# Editing a nanobody against bacterial DinB

The starting design is a nanobody modelled with all three CDR loops against helices and loops of the bacterial damage-inducible protein DinB. All structures and binding effects here are computational estimates, which only experiments could confirm.

Target sequence: MFFKDLFKHMYWADAAAWRAIFATPQTEDDARLRELLYHIHLTQNAFLSIWRRQQGDFPEPTDFENLVAISKWGYEYHQEVTRYLNKIGKSSLDNIIDIPWAKRFIEEKLGKTSESATLAETILQVSLHSTHHRGQVMARLRELGDEPPLTDFIAWVWLGKPGADWPNA

Starting nanobody: EVQLVESGGGLVQPGGSLRLSCTASGMTFSFYDIGWYRQAPGNQRELAATIDLFGDTNYADSVKGRFTISRDKNTVYLQMNSLKPEDTAVYYCHLYYRFSRDEEGDYWGQGTQVTVSS

Computed backbone of the complex, before any changes:
Amino acid sequence: MFFKDLFKHMYWADAAAWRAIFATPQTEDDARLRELLYHIHLTQNAFLSIWRRQQGDFPEPTDFENLVAISKWGYEYHQEVTRYLNKIGKSSLDNIIDIPWAKRFIEEKLGKTSESATLAETILQVSLHSTHHRGQVMARLRELGDEPPLTDFIAWVWLGKPGADWPNA
Amino acid sequence: EVQLVESGGGLVQPGGSLRLSCTASGMTFSFYDIGWYRQAPGNQRELAATIDLFGDTNYADSVKGRFTISRDKNTVYLQMNSLKPEDTAVYYCHLYYRFSRDEEGDYWGQGTQVTVSS
Repeated sequence: MFFKDLFKHMYWADAAAWRAIFATPQTEDDARLRELLYHIHLTQNAFLSIWRRQQGDFPEPTDFENLVAISKWGYEYHQEVTRYLNKIGKSSLDNIIDIPWAKRFIEEKLGKTSESATLAETILQVSLHSTHHRGQVMARLRELGDEPPLTDFIAWVWLGKPGADWPNA
Repeated sequence: EVQLVESGGGLVQPGGSLRLSCTASGMTFSFYDIGWYRQAPGNQRELAATIDLFGDTNYADSVKGRFTISRDKNTVYLQMNSLKPEDTAVYYCHLYYRFSRDEEGDYWGQGTQVTVSS
């Protein structure tokens, strides 16, 4: 399934971002990066919990001692989501996924009733959402004086779709 | 510039315990691999224990089961139990920045003396 390639790229790109963060000492106490990286991995884990029909009980931002702890959380996510995606079949991609907070968000922000989303659409949302906020991470790295890594999907394809090189693996 | 300060050394009887501490001025340890090395008179400096930035530990065979390395954001510790005369050495704190783009990631303390004698 091509969604597996999207998540293999996301794993590789997240790993590259974390490696650049650890290679840039100024990031250690940067509040903006901490917020962005927490948010990326929170959203990733929240959707996985919904897909697995599990109770979502997620760490608060203050539960993480440092960026290293958040990176471990992101690594663990990628192990778990890879296992999940390897087990789903094509027929499940059309399943409707109920996201209760989405209905409230749409009603409050736009005054409209939210439509339903499929598993496939929520899988795509995680990839797009992660890419969006990873772009903000890359911009902050540049502000802190680092040249951010090239993590475009097409660059990953041109490199031969390499495996992720996560700093703690 | 970064300076590492070791403390907690001293004279102890065989079978006793000491707890070494290491702190760094002007930095935190979050992104570093940390080790305790020791050097007895006339010997080369040797590894005693390491703890990496993810919390994974390794010990020299000669101290395994007796020494415990641990860390927090600002300090690394070496708990030394069941001390033997052969543990007598100067103990050095070592920080290693595995993500260094150049030679800037390797710091050594000045050392603290541990003497195990009756």

Numbering runs sequentially along each chain, without an antibody scheme. CDR1 hydrogen-bonds to target Glu28 and covers a hydrophobic patch around Phe22 and Val68. CDR2 reaches from that patch to the target's C-terminal tail, while CDR3 lies across target Phe22 and Ala23. Salt bridges join binder Arg101 to target Asp146, and binder framework residue Lys73 to target Asp29.

Each mutant is made from the best design so far, called the incumbent, and compared with it. All edits are in the binder.

## Glutamate in place of Asp33

Q: Asp33, in CDR1, has no lasting contact with the target. What does lengthening it to glutamate do?

A: The mutant ranks worse and cannot be placed confidently on DinB. The contacts do not explain why.

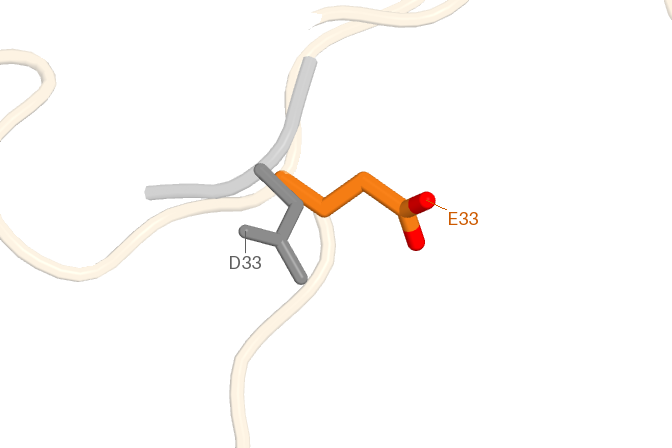
Glutamate in place of Asp33 is overlaid on the earlier pose, old side chain gray and new orange, with no target residue (blue in other close-ups) near enough to draw. Only one of the repeated predictions is pictured each time, with dashes for its possible hydrogen bonds; some don't hold up in repeat predictions, and the text doesn't count them.

## Phenylalanine in place of Ser30

Q: Ser30, in CDR1, hydrogen-bonds to target Glu28 through backbone and side chain, and rests against Glu28 and Asn66. How does phenylalanine fare here?

A: It is expected to reduce affinity. No reliable binding arrangement emerges, perhaps because the ring lacks a hydroxyl and crowds a tight site.

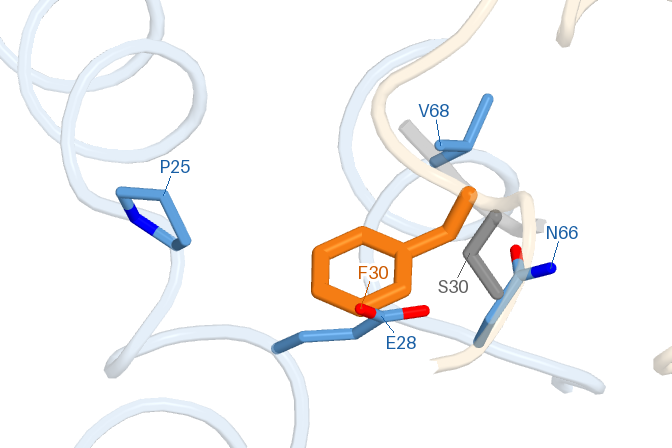
Phenylalanine in place of Ser30 is overlaid on the earlier pose beside target Pro25, Glu28, Asn66 and Val68.

## Serine in place of Phe29, glutamate in place of Phe99

Q: Phe29 in CDR1 only grazes target Glu28, whereas Phe99 in CDR3 covers target Phe22, Ala23 and Pro167. What if both become polar?

A: The predicted effect is negative, and the placement is uncertain. A charge at position 99 probably suits that nonpolar surface poorly, but losing Phe29 could also unsettle CDR1.

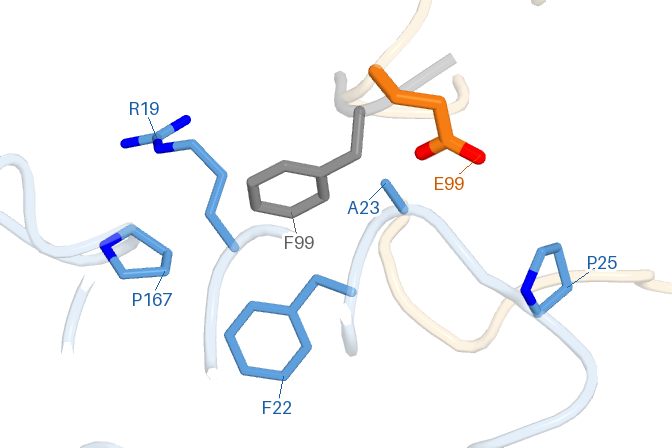
Glutamate in place of Phe99 is overlaid on the earlier pose near target Phe22, Ala23 and Pro167.

## Alanine in place of Thr28, isoleucine in place of Phe31

Q: In CDR1, Thr28 hydrogen-bonds to target Glu28, and Phe31 nestles among target Ile21, Phe22, Glu28, Leu67 and Val68. What follows from shrinking both?

A: This mutant is inferior by the score, with no dependable pose. Either the missing hydroxyl or the missing flat ring might be responsible.

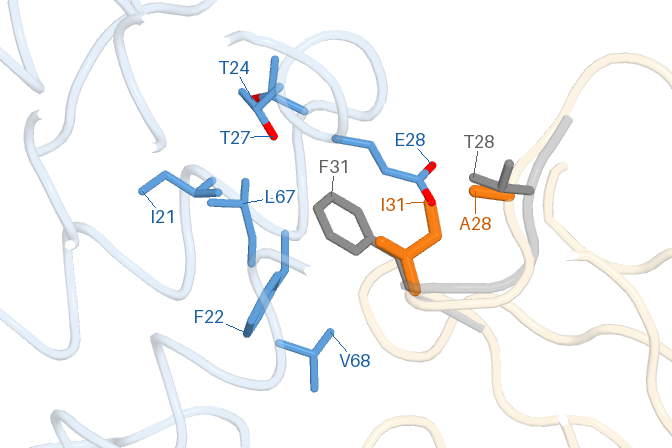
Alanine in place of Thr28 and isoleucine in place of Phe31 are overlaid on the earlier pose near target Phe22, Glu28 and Val68.

## Methionine in place of Arg101

Q: Arg101, in CDR3, forms the salt bridge with target Asp146. How does a long, uncharged side chain compare?

A: Methionine ranks worse. The complex is no longer modelled with confidence, which suggests that the charge pair helps anchor CDR3.

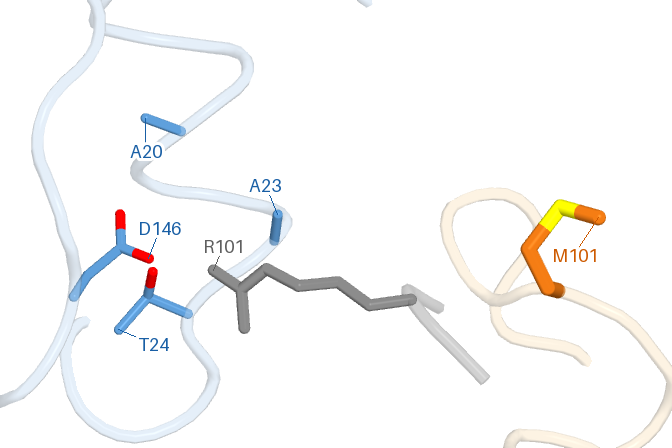
Methionine in place of Arg101 is overlaid on the earlier pose near target Ala23 and Asp146.

## Histidine in place of Leu53, asparagine in place of Phe54

Q: In CDR2, Leu53 brushes target Val68, and Phe54 lies against target Phe22, Val68, Pro167 and Asn168. What does a more polar pair do?

A: Together the edits are expected to reduce affinity, so the starting design remains the incumbent. The mutant's pose is doubtful. Lost hydrophobic packing is a plausible cause, though neither edit can be singled out.

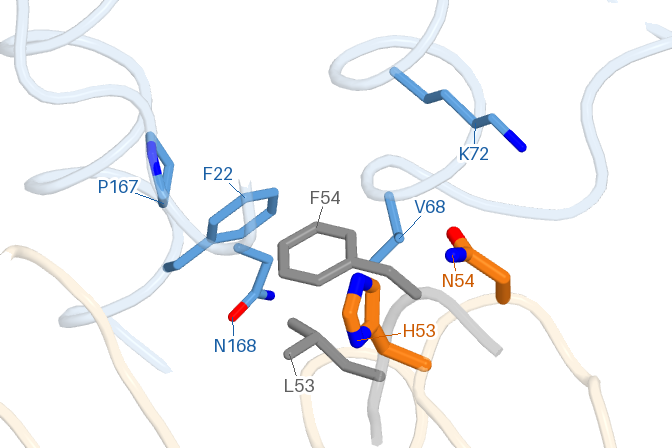
Histidine in place of Leu53 and asparagine in place of Phe54 appear with target Phe22, Val68, Pro167 and Asn168.

## Tryptophan in place of Phe54

Q: Phe54 spans target Phe22, Val68, Pro167 and Asn168. What happens with a larger aromatic side chain?

A: The mutant ranks far better and becomes the incumbent. Trp54 lies against target Lys72, Tyr75, Asn168 and Ala169. Binder Leu53 now meets target Phe22 and binder Arg98 hydrogen-bonds to target Asn168, although binder Ser30 loses its packing against target Glu28. The broader ring probably bridges the target's helix and tail more fully.

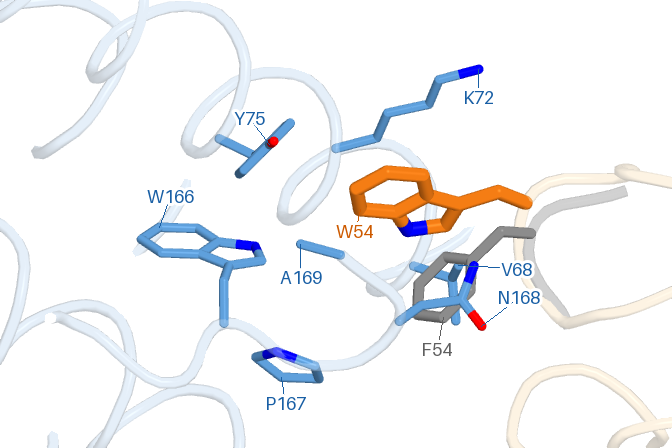
Tryptophan in place of Phe54 is shown with target Lys72, Tyr75, Asn168 and Ala169.

## Glutamine in place of Ser30

Q: Ser30 still hydrogen-bonds to target Glu28 and touches Asn66. How does a longer polar side chain fare?

A: The predicted effect is strongly negative, and no trustworthy pose results. Glutamine can donate hydrogen bonds, so its length is the likelier problem, consistent with the phenylalanine result here.

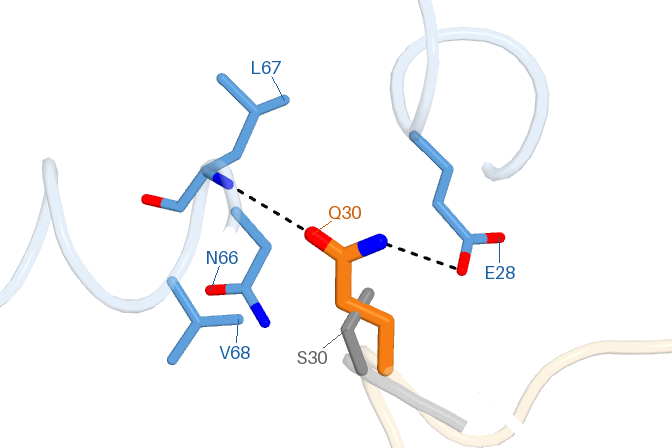
Glutamine in place of Ser30 appears beside target Glu28, Asn66, Leu67 and Val68.

## Tyrosine in place of Phe31

Q: Phe31 now contacts target Ile21, Phe22, Pro25, Glu28, Leu67 and Val68. What does adding a hydroxyl do?

A: The edit is expected to enhance affinity and is carried forward. Tyr31 keeps most of that packing and adds hydrogen bonds to target Thr27 and the Glu28 backbone, while binder Leu53 loses contact with target Phe22. The hydroxyl seems to pay off because polar partners border this hydrophobic patch.

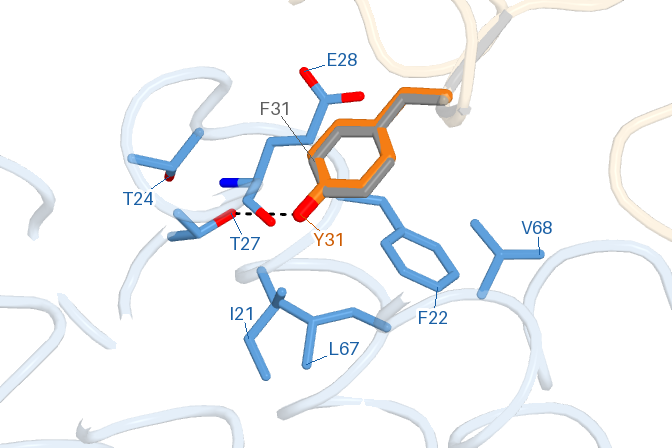
Tyrosine in place of Phe31 is shown among target Ile21, Phe22, Thr27, Glu28 and Val68.

## Lysine in place of Thr28

Q: Binder Thr28 hydrogen-bonds to target Glu28. What does a positive charge do beside this acidic stretch?

A: The ranking is essentially unchanged, and the incumbent stays. Lys28 rests against target Glu28 and Asp29 and forms a salt bridge with the latter. That gain may simply offset the lost hydrogen bond.

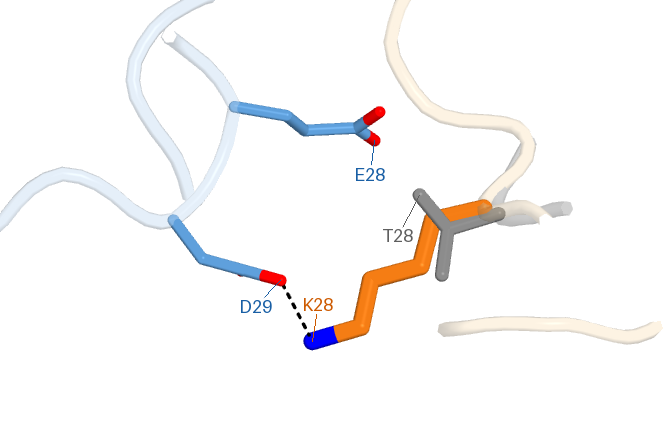
Lysine in place of Thr28 appears with target Glu28 and Asp29.

## Phenylalanine in place of Trp54

Q: Trp54 contacts target Lys72, Tyr75, Asn168 and Ala169. With binder Tyr31 present, how does the original phenylalanine compare?

A: It is inferior by the score. The ring returns to target Phe22, Val68, Pro167 and Asn168, and binder Asp52 and Arg98 lose their hydrogen bonds to Asn168. This suggests that tryptophan also helps position other binder residues against the tail.

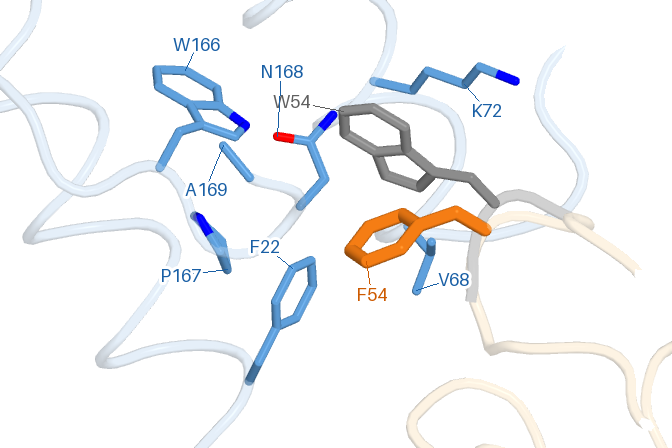
Phenylalanine in place of Trp54 is shown with target Phe22, Val68, Lys72, Pro167 and Asn168.

## Alanine in place of Leu53

Q: Leu53 leans on target Val68. What comes of trimming it to a methyl group?

A: The edit is expected to reduce affinity. Ala53 only skims target Val68 and Asn168. Binder Thr28 gains contact with target Pro25, but hydrogen bonds disappear from binder Thr28, Asp52 and Tyr97 to target Glu28, Asn168 and the Ala23 backbone, respectively. Leucine's bulk may steady the seating of all three loops.

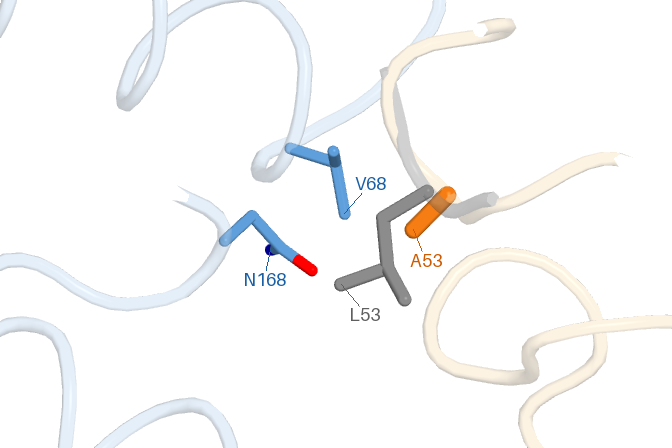
Alanine in place of Leu53 appears with target Val68 and Asn168.

## Phenylalanine in place of Ser30, methionine in place of Phe99

Q: Ser30 engages target Glu28 and Asn66, while Phe99 covers target Phe22, Ala23 and Pro167. What results from a ring at the first site and a flexible chain at the second?

A: The mutant ranks far worse, and its placement is unresolved. Crowding at position 30 probably contributes, since that edit alone ranks worse in the starting design. Methionine's share is unknown.

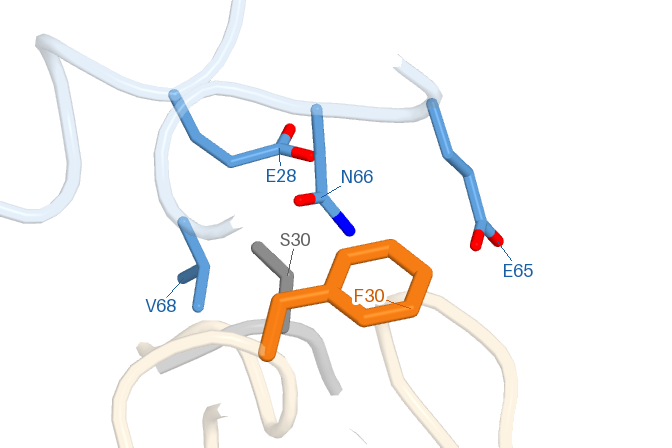
Phenylalanine in place of Ser30 is shown near target Glu28, Glu65, Asn66 and Val68.

## Tyrosine in place of Asp52

Q: Asp52, in CDR2, hydrogen-bonds to target Asn168. How does tyrosine behave there?

A: Its predicted effect is negative. Tyr52 finds no stable partner. Binder Leu53 and Trp54 gain contacts with target Asn168 and Trp166, respectively, but binder Tyr97 loses its packing against target Phe22 and Ala23 and its bond to the Ala23 backbone. Accommodating the ring may shift the binder at CDR3's expense.

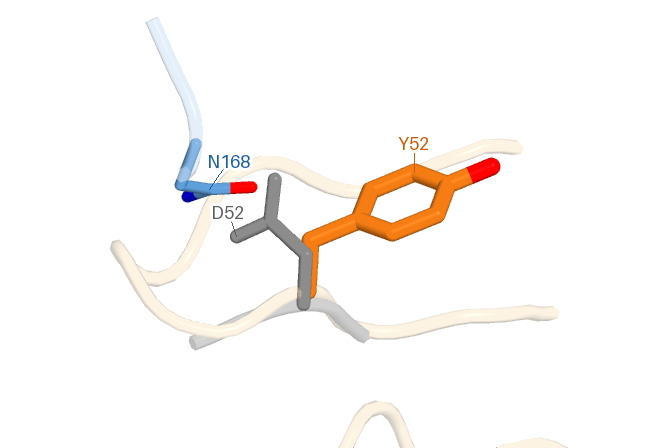
Tyrosine in place of Asp52 appears with target Asn168.

## Threonine in place of Ser30, alanine in place of Ile34

Q: Ser30 bonds to target Glu28 and touches Asn66, while Ile34, also in CDR1, has no persistent target contact. What do these edits do together?

A: The pair is superior by the score and gives a new incumbent. Thr30 keeps the side-chain bond to target Glu28, loses the backbone one, and packs against both Glu28 and Asn66. Binder Leu53 gains contact with target Phe22 and Asn168, and binder Lys73 regains its starting salt bridge with target Asp29. Binder Tyr97 loses packing against target Phe22 and Pro25. Threonine may add contact while staying compact, and alanine may adjust the loop from within, but their contributions cannot be separated.

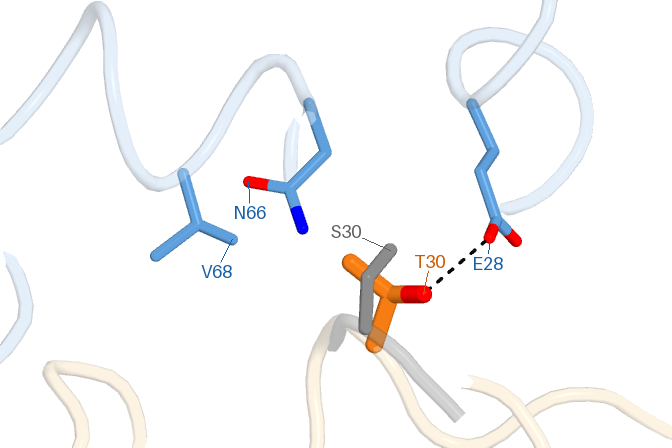
Threonine in place of Ser30 is shown with target Glu28, Asn66 and Val68.

## Serine in place of Tyr31

Q: Tyr31 lies against target Phe22, Pro25, Glu28 and Val68 and bonds to Thr27 and the Glu28 backbone. What happens with a hydroxyl but no ring?

A: Serine is expected to reduce affinity sharply, and the incumbent stands. No convincing pose is found. Serine is probably too short to cover the patch or reach tyrosine's polar partners.

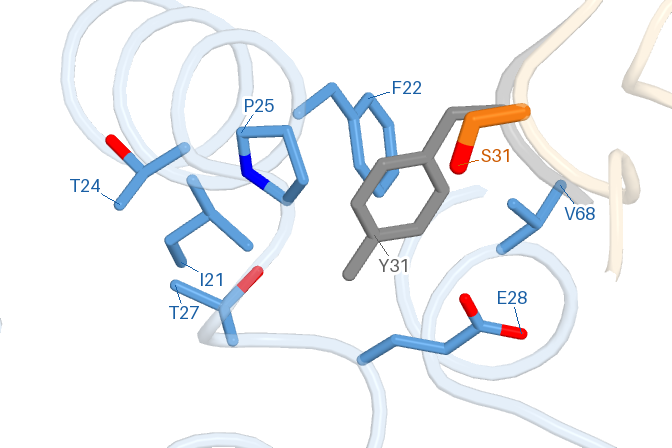
Serine in place of Tyr31 is overlaid on the earlier pose near target Phe22, Pro25, Thr27, Glu28 and Val68.

## The resulting design

The best design carries threonine in place of Ser30, tyrosine in place of Phe31, alanine in place of Ile34 and tryptophan in place of Phe54. It ranks far better than the start, and its interface is predicted with moderate confidence.

Final nanobody: EVQLVESGGGLVQPGGSLRLSCTASGMTFTYYDAGWYRQAPGNQRELAATIDLWGDTNYADSVKGRFTISRDKNTVYLQMNSLKPEDTAVYYCHLYYRFSRDEEGDYWGQGTQVTVSS

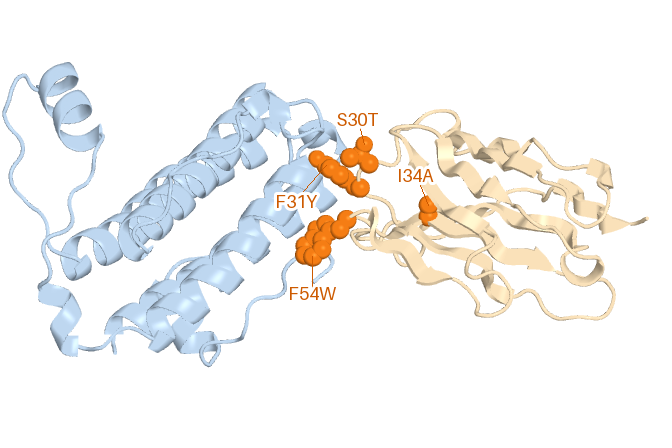
The final complex shows the target in pale blue and the binder in pale orange, with side chains that differ from the start as orange spheres.

## What DinB wants from a binder

The predictions favor aromatic anchors supported by polar contacts. Binder position 31 suits tyrosine, which covers the patch around target Phe22 and Val68 and hydrogen-bonds at its edge. Position 54 suits tryptophan, reaching from target Lys72 and Tyr75 to the tail. Nearby, the favored binder keeps hydrophobic Leu53, with Asp52 and Arg98 bonding to target Asn168.

At binder position 30, the predictions prefer a small hydroxyl side chain facing target Glu28, with threonine ranking best alongside binder Ala34. Position 28 accepts threonine or lysine. In CDR3, the favored design keeps Tyr97 and Phe99 over target Phe22 and Ala23, and positively charged Arg101 opposite target Asp146.

The predictions argue against long or bulky side chains at binder position 30, smaller ones at 31, 53 or 54, tyrosine at 52, and loss of the charge at 101. An acid at 99 is suspect, though seen only in a pair. Even residues without direct contacts deserve care, since the modest step from aspartate to glutamate at 33 is predicted to reduce affinity.